# Replacements in a nanobody against YbaB

Target, the nucleoid-associated protein YbaB from Pseudonocardiaceae: MATSLSALAARNNRADEGLLALRKDLAQRTVTARDRGDLVQVEVDSGGKVLAVSVNSTLVRKVDAKTLANAILQASTGAQRAAAELVAERRAYHLGK

Starting nanobody (VHH): DVQLVESGGGLVQAGGSLGLSCAASGTKISILRAGWYRQAPGKQREMVATSFGIGNKSYADSAKGRFTISRDNAKNTVYLQMNSLKPEDTAVYYCNYVEELSDGVGIAYWGQGTQVTVSS

In silico complex, binder last:
Amino acid sequence: MATSLSALAARNNRADEGLLALRKDLAQRTVTARDRGDLVQVEVDSGGKVLAVSVNSTLVRKVDAKTLANAILQASTGAQRAAAELVAERRAYHLGK
Amino acid sequence: DVQLVESGGGLVQAGGSLGLSCAASGTKISILRAGWYRQAPGKQREMVATSFGIGNKSYADSAKGRFTISRDNAKNTVYLQMNSLKPEDTAVYYCNYVEELSDGVGIAYWGQGTQVTVSS
């Protein structure tokens, strides 16, 4: 069934092109999030890998270590969740066509 | 499909000037925060300048008085004019554009970078 095999090959090529476009799109993006107190900002890549942690130098002098640790956790979790949401959105865009 | 292209880097003598540009396609920068960052070998990336809206600009202390960020929304491009350059300004310069979302989340697009080298 040459026509059936050609149709299957064309569908596979479109899926491969969509996955390549998705990876290219996501490679250019990072996501940041801040804790509720704007003490900490965490930046992650699309896969959730932490790339940078920034701390407000004025506010950090006014908090103890426990508060800082909680802010880092909150910002990290927020960034990683937002990155997962971004991936889902871009996957639907590139592969849902 | 969003793409960012930095240009304008190069080699310049101390005291000289360079203008960097970052052209975007696939999105409109008028609703985004634009930024210039730099990274020298062995150092962390640092902010140089940011711009959001019409008059909301911010500069690192090392850049104040010497560097100017500007944007041309019609050309979908952000610029960094660098004057009175010093050898310590040598770095790869990156632009980004950030969509600010609710709850303190930002989604950034980054360029690939352009090298600036300032000789003494």

The site centers on a target strand, R29 to R34, with helical Q28 at one end, a loop containing D35, R36 and D38 at the other, and helical A82 and L86 alongside. The binder's CDR3 runs along this strand. Backbone hydrogen bonds pair binder G104, G106, A108 and framework W110 with target R34, T32, T30 and Q28, respectively. Binder V105 and I107 face target A82 and L86, while binder Y109 meets target R29.

All structures and binding effects described here come from prediction, not laboratory measurement. Numbering is sequential along each chain, with no antibody scheme. Each variant is built on and compared with the template, the best design so far.

## G104Y/A108H

The G104Y/A108H variant is predicted to engage the target more strongly than the starting design. Both positions keep their backbone bonds and add side-chain contacts. Y104 lies against target D35 and R36, while H108 covers target T30 and T32 and hydrogen-bonds to T32. Binder D103 also gains a backbone-mediated bond to target R34. Either replacement could be responsible, and both enter the template.

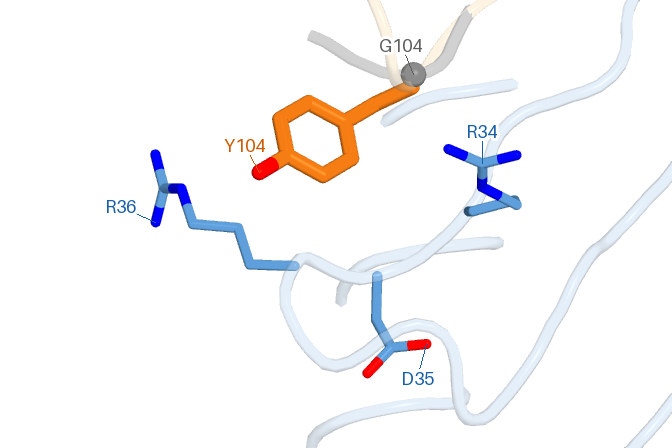
G104Y beside target R34, D35 and R36, with the old side chain gray, the new one orange and target residues blue. Throughout, dashed lines are the polar contacts of just the one model drawn; the text counts only contacts that most of the models share.

## H108L

When introduced into this binder, H108L impairs predicted binding. Leucine keeps the backbone pairing and still touches target T32, but loses the hydrogen bond to T32 and the side-chain contact with target T30. Threonines offer both methyl and hydroxyl groups, so a flat, polar ring probably suits them better than a purely nonpolar branch. H108 stays.

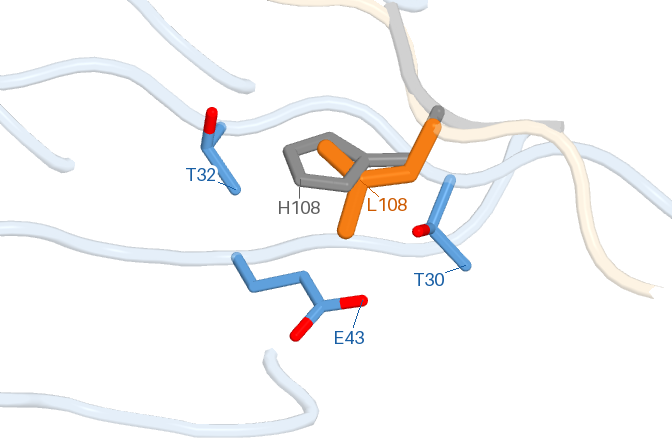
H108L with target T30, T32 and E43.

## Y104N/G106N

In comparison to the template, the binder carrying Y104N/G106N shows essentially no change in predicted affinity. N104 rests against target R34 instead of D35 and R36, and N106 makes only the existing backbone bond to target T32. Unless the replacements offset each other, the tyrosine ring is dispensable here. The template is unchanged.

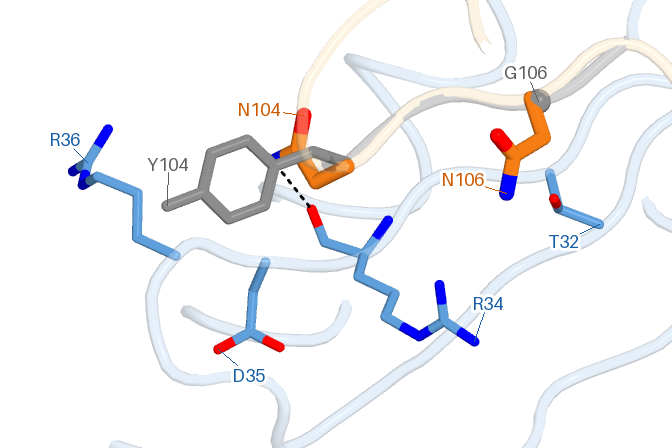
Y104N/G106N with target T32, R34, D35 and R36.

## D103E/V105E

With D103E/V105E, modelled binding weakens. E103 preserves the bond to target R34. V105 only grazes target V31, T32, A33 and A82, whereas E105 contacts A33 and forms a salt bridge with target R81. A salt bridge from binder R45 to target E43 also appears. The cost of bringing a charge into largely nonpolar surroundings may outweigh these gains, although D103E could contribute. Neither replacement is kept.

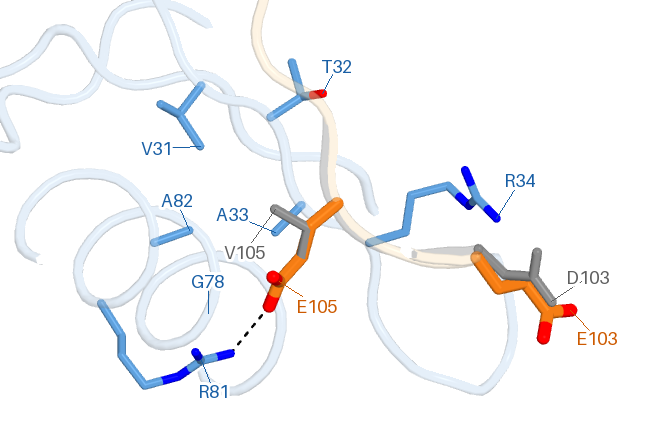
D103E/V105E near target V31, T32, A33, R34, R81 and A82.

## V105T/H108Q

The binder bearing V105T/H108Q underperforms the template by a wide margin in the prediction. T105 sits against target A33, with a hydroxyl where valine has a methyl. Q108 hydrogen-bonds to target E43 but gives up histidine's bond to T32 and its side-chain contact with T30. Those losses echo H108L, and added polarity at 105 may compound them. The template stands.

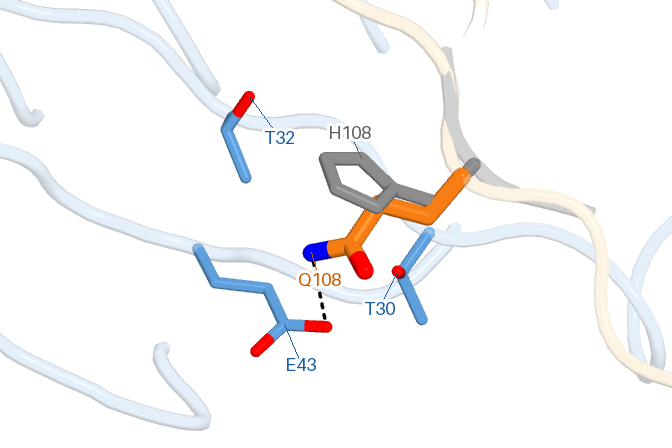
H108Q with target T30, T32 and E43.

## V105W/G106H

Summary for V105W/G106H: a large predicted setback. The variant cannot be placed reliably on the target, so its contacts are unknown. Valine occupies a spot between the target strand and the helix bearing A82, and tryptophan may be too large for it. This pair alone cannot exclude an effect of H106. Both replacements are dropped.

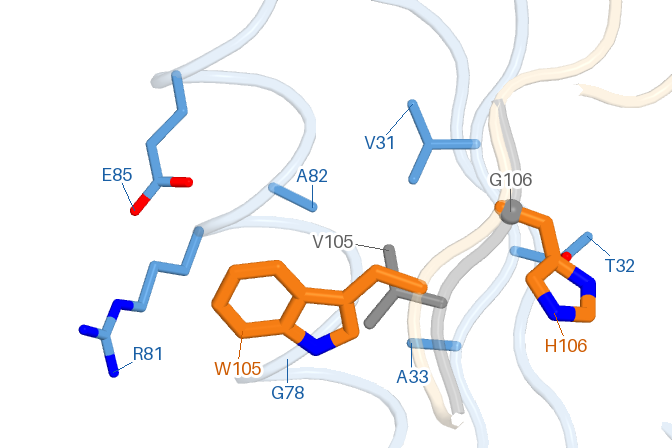
V105W/G106H near target V31, T32, A33, R81, A82 and E85.

## Y104P/G106S

The Y104P/G106S variant is predicted to engage the target far less strongly than the template. Both positions retain backbone bonds, but P104 touches target R34 in place of D35 and R36, and binder D103 loses its bond to R34. Proline restricts the backbone and lacks an amide hydrogen, so it plausibly disturbs this end of the paired strand. Serine's effect is not isolated, and neither is kept.

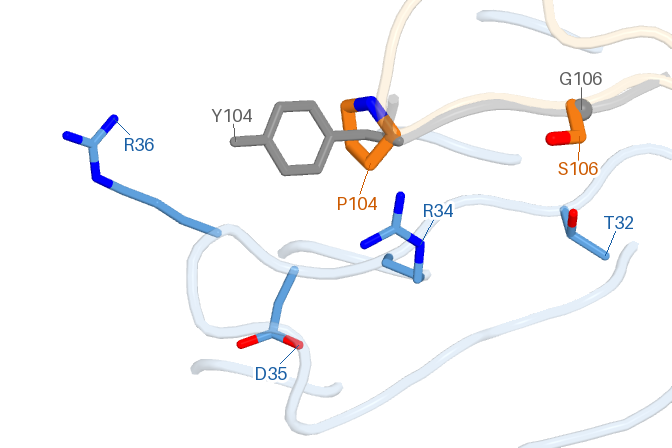
Y104P/G106S with target T32, R34, D35 and R36.

## G106A/Y109N

When introduced into this binder, G106A/Y109N improves predicted binding. A106 makes the same backbone bond to target T32 as glycine and may steady the strand by limiting flexibility. N109 exchanges tyrosine's contact with target R29 for a hydrogen bond, and binder E99 gains a salt bridge to that arginine, perhaps because the ring no longer obstructs it. The credit cannot be divided, and both join the template.

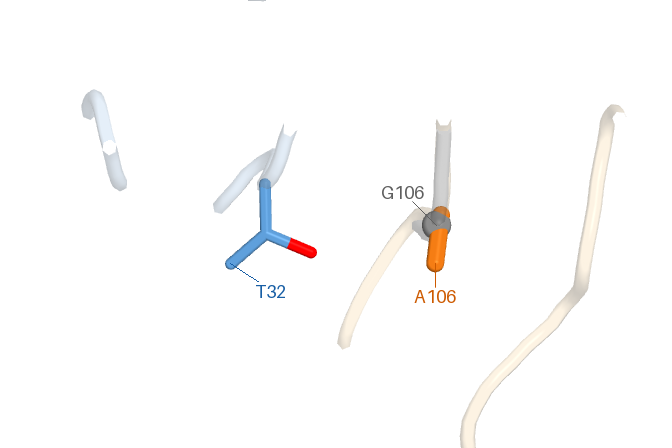
G106A beside target T32.

## A34V

In comparison to the template, the binder carrying A34V shows a gain in predicted affinity. This CDR1 position has no persistent target contact as either alanine or valine, so contacts do not explain the result. Valine might fill space within the nanobody or support its sheet. Binder V34 is carried forward.

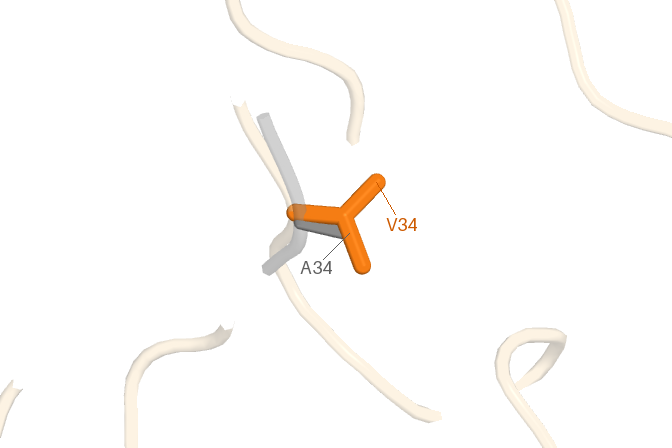
A34V in the binder, with no target residue close enough to draw.

## V105L/I107L

With V105L/I107L, modelled binding weakens sharply, and no dependable binding arrangement emerges. In the template, V105 lightly brushes the target strand and A82, while I107 rests on target L86. Leucine preserves hydrophobicity but moves the branch point away from the backbone, which could spoil the fit or reduce the preference for a strand. The template keeps both original residues.

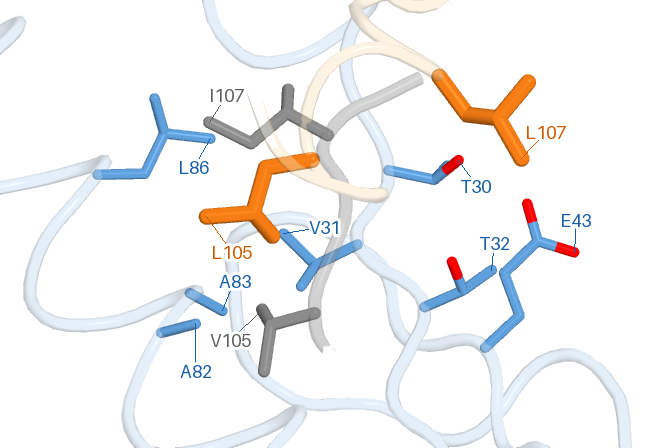
V105L/I107L laid onto the earlier design's pose, near target V31, T32, A82 and L86.

## Y104K/N109V

The binder bearing Y104K/N109V outperforms the template in the prediction. K104 keeps the backbone pairing, hydrogen-bonds to the backbone of target R36 and forms a salt bridge with target D38, though it approaches the like charge of target R34. V109 trades asparagine's hydrogen bond for contact with target Q28 and R29, whose side chains have nonpolar stems.

Elsewhere, binder V2 and Q44 gain hydrogen bonds to target Q28 and V53, respectively. Binder D1 leaves target R90 and Y93, and also the repulsive D25. With so many shifts, no single cause stands out. Both replacements enter the template.

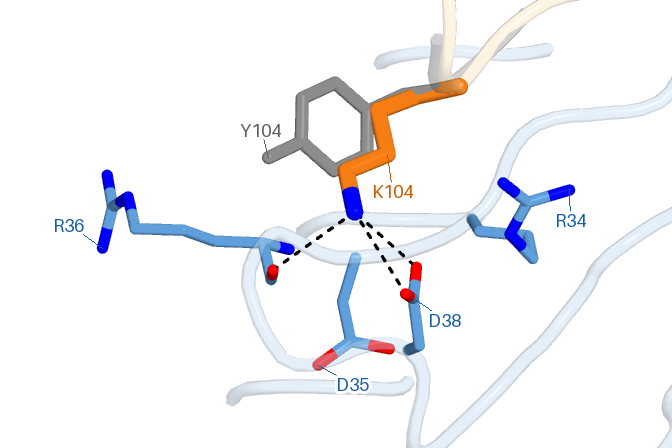
Y104K with target R34, D35, R36 and D38.

## A106T/I107D

Summary for A106T/I107D: a predicted setback. T106 preserves the backbone bond to target T32. D107 turns isoleucine's contact with target R29 into a salt bridge, but remains against target L86. A carboxylate beside that leucine probably costs more than the charge pair returns, although T106 is not tested alone. Neither is retained.

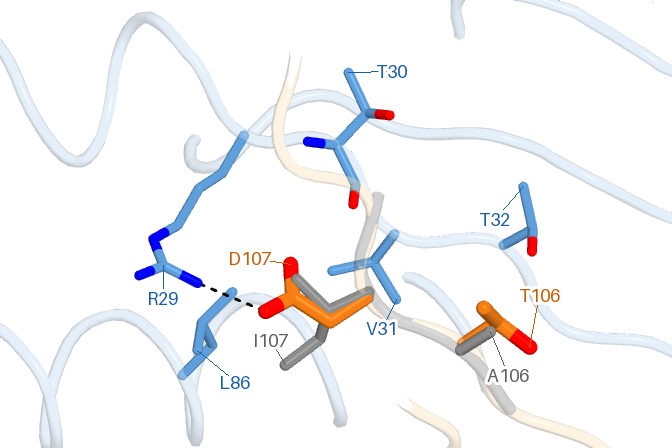
A106T/I107D with target R29, T30, V31, T32 and L86.

## D103N/V109R

The D103N/V109R variant is predicted to engage the target less strongly than the template. N103 maintains the bond to target R34. R109 hydrogen-bonds to target Q28 but places a positive charge beside target R29. The hydrogen bonds from binder V2 and Q44 disappear, and binder D1 again approaches target D25. Repulsion is a plausible cause, as is the loss of negative charge at 103. The template is unchanged.

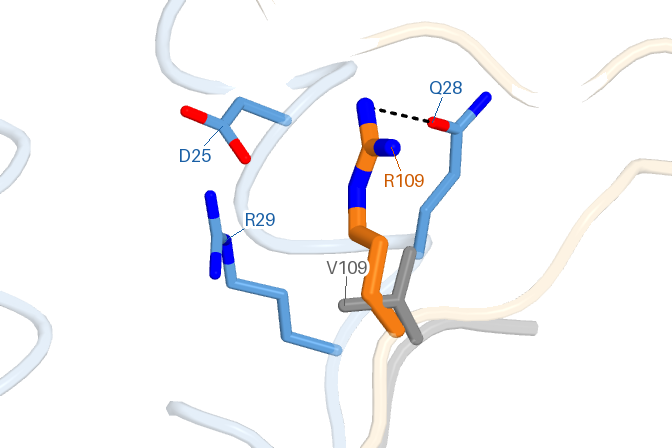
V109R near target D25, Q28 and R29.

## K104Y/I107V

When introduced into this binder, K104Y/I107V has little effect on predicted binding. Y104 returns to target D35 and R36, giving up the D38 salt bridge but relieving the repulsion from R34. The shorter V107 still touches target R29 but no longer reaches L86. This hints that the earlier Y104K/N109V gain owes more to valine than to lysine. K104 and I107 stay.

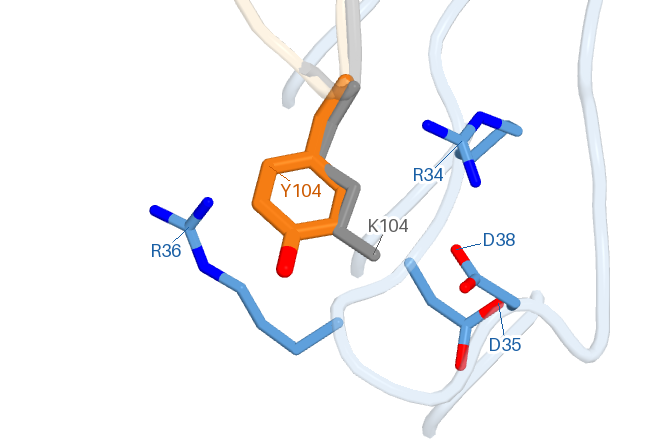
K104Y with target R34, D35, R36 and D38.

## K104W

In comparison to the template, the binder carrying K104W shows no appreciable change in predicted affinity. Tryptophan keeps the backbone bond to target R34 and the contact with R36, while shedding lysine's polar side-chain interactions, both attractive and repulsive. This single replacement indicates that the D38 salt bridge is not required. The template retains K104.

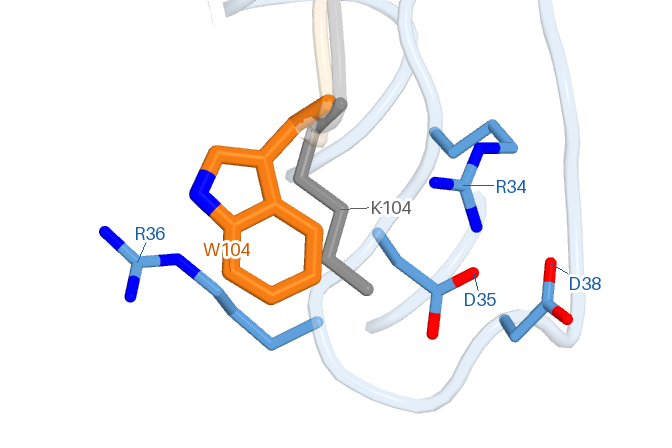
K104W with target R34, D35, R36 and D38.

## D103A/V109A

With D103A/V109A, modelled binding weakens. The bond from position 103 to target R34 survives, as expected for a backbone interaction. A109 only skims target Q28 and R29, and binder Q44 loses its contacts with target A52 and V53. Alanine may be too small at 109, though removing the aspartate could also matter. Both are set aside.

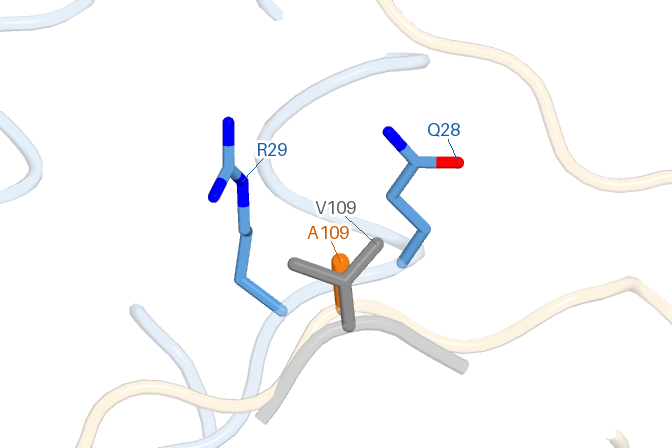
V109A beside target Q28 and R29.

## A106L

The binder bearing A106L performs like the template in the prediction. Leucine keeps the backbone bond to target T32 and adds no side-chain contact. The position appears to have room to spare without rewarding extra bulk. A106 stays.

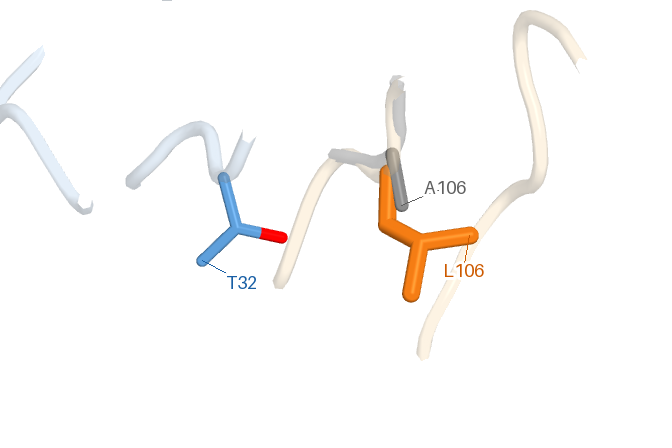
A106L beside target T32.

## A106H/I107F

Summary for A106H/I107F: a neutral change in predicted binding. H106 makes only the usual backbone bond. F107 leaves target R29 and settles against V31, A82 and L86, a nonpolar patch suited to an aromatic ring. The tolerance of H106 here suggests that tryptophan was the main liability in V105W/G106H. Neither replacement is adopted.

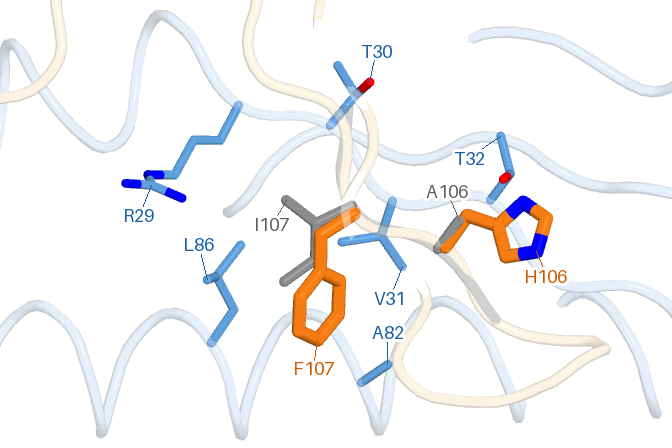
A106H/I107F with target R29, T30, V31, T32, A82 and L86.

## The final design

The best design is the template established by Y104K/N109V: DVQLVESGGGLVQAGGSLGLSCAASGTKISILRVGWYRQAPGKQREMVATSFGIGNKSYADSAKGRFTISRDNAKNTVYLQMNSLKPEDTAVYYCNYVEELSDKVAIHVWGQGTQVTVSS

It differs from the start by A34V/G104K/G106A/A108H/Y109V. Its predicted binding is far better, and its interface is modelled with confidence.

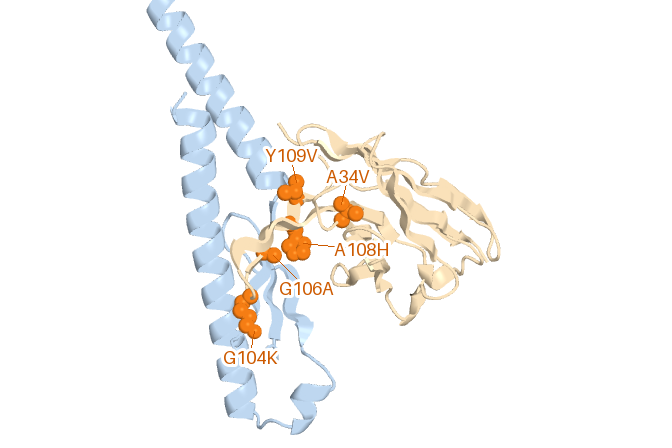
The final complex, with the target pale blue, the binder pale orange and side chains that differ from the start as orange spheres.

## What this target wants from a binder

The predictions favor an extended CDR3 whose backbone, at binder positions 104, 106, 108 and 110, pairs with target R34, T32, T30 and Q28. Histidine at 108 is the preferred partner for the target threonines. Around it, binder E99 and R45 form salt bridges with target R29 and E43, respectively, although neither binder residue is varied.

The models favor valine at binder 105, where every alternative, always in a paired replacement, fares worse. Position 107 suits a hydrophobic residue facing target L86, with isoleucine, valine and phenylalanine all appearing acceptable. Valine is favored at 109, against target Q28 and R29, and at binder 34, away from the interface. Aspartate remains the safest choice at 103. Positions 104 and 106 are permissive: lysine, tyrosine or tryptophan serves at 104, and alanine, leucine or histidine at 106.

The predictions argue against proline at 104, polarity or bulk at 105, leucine at both 105 and 107, a carboxylate at 107, and arginine or alanine at 109, though these inferences rest on paired replacements. A new salt bridge alone is a poor guide to predicted affinity here, since several weaker variants gain one.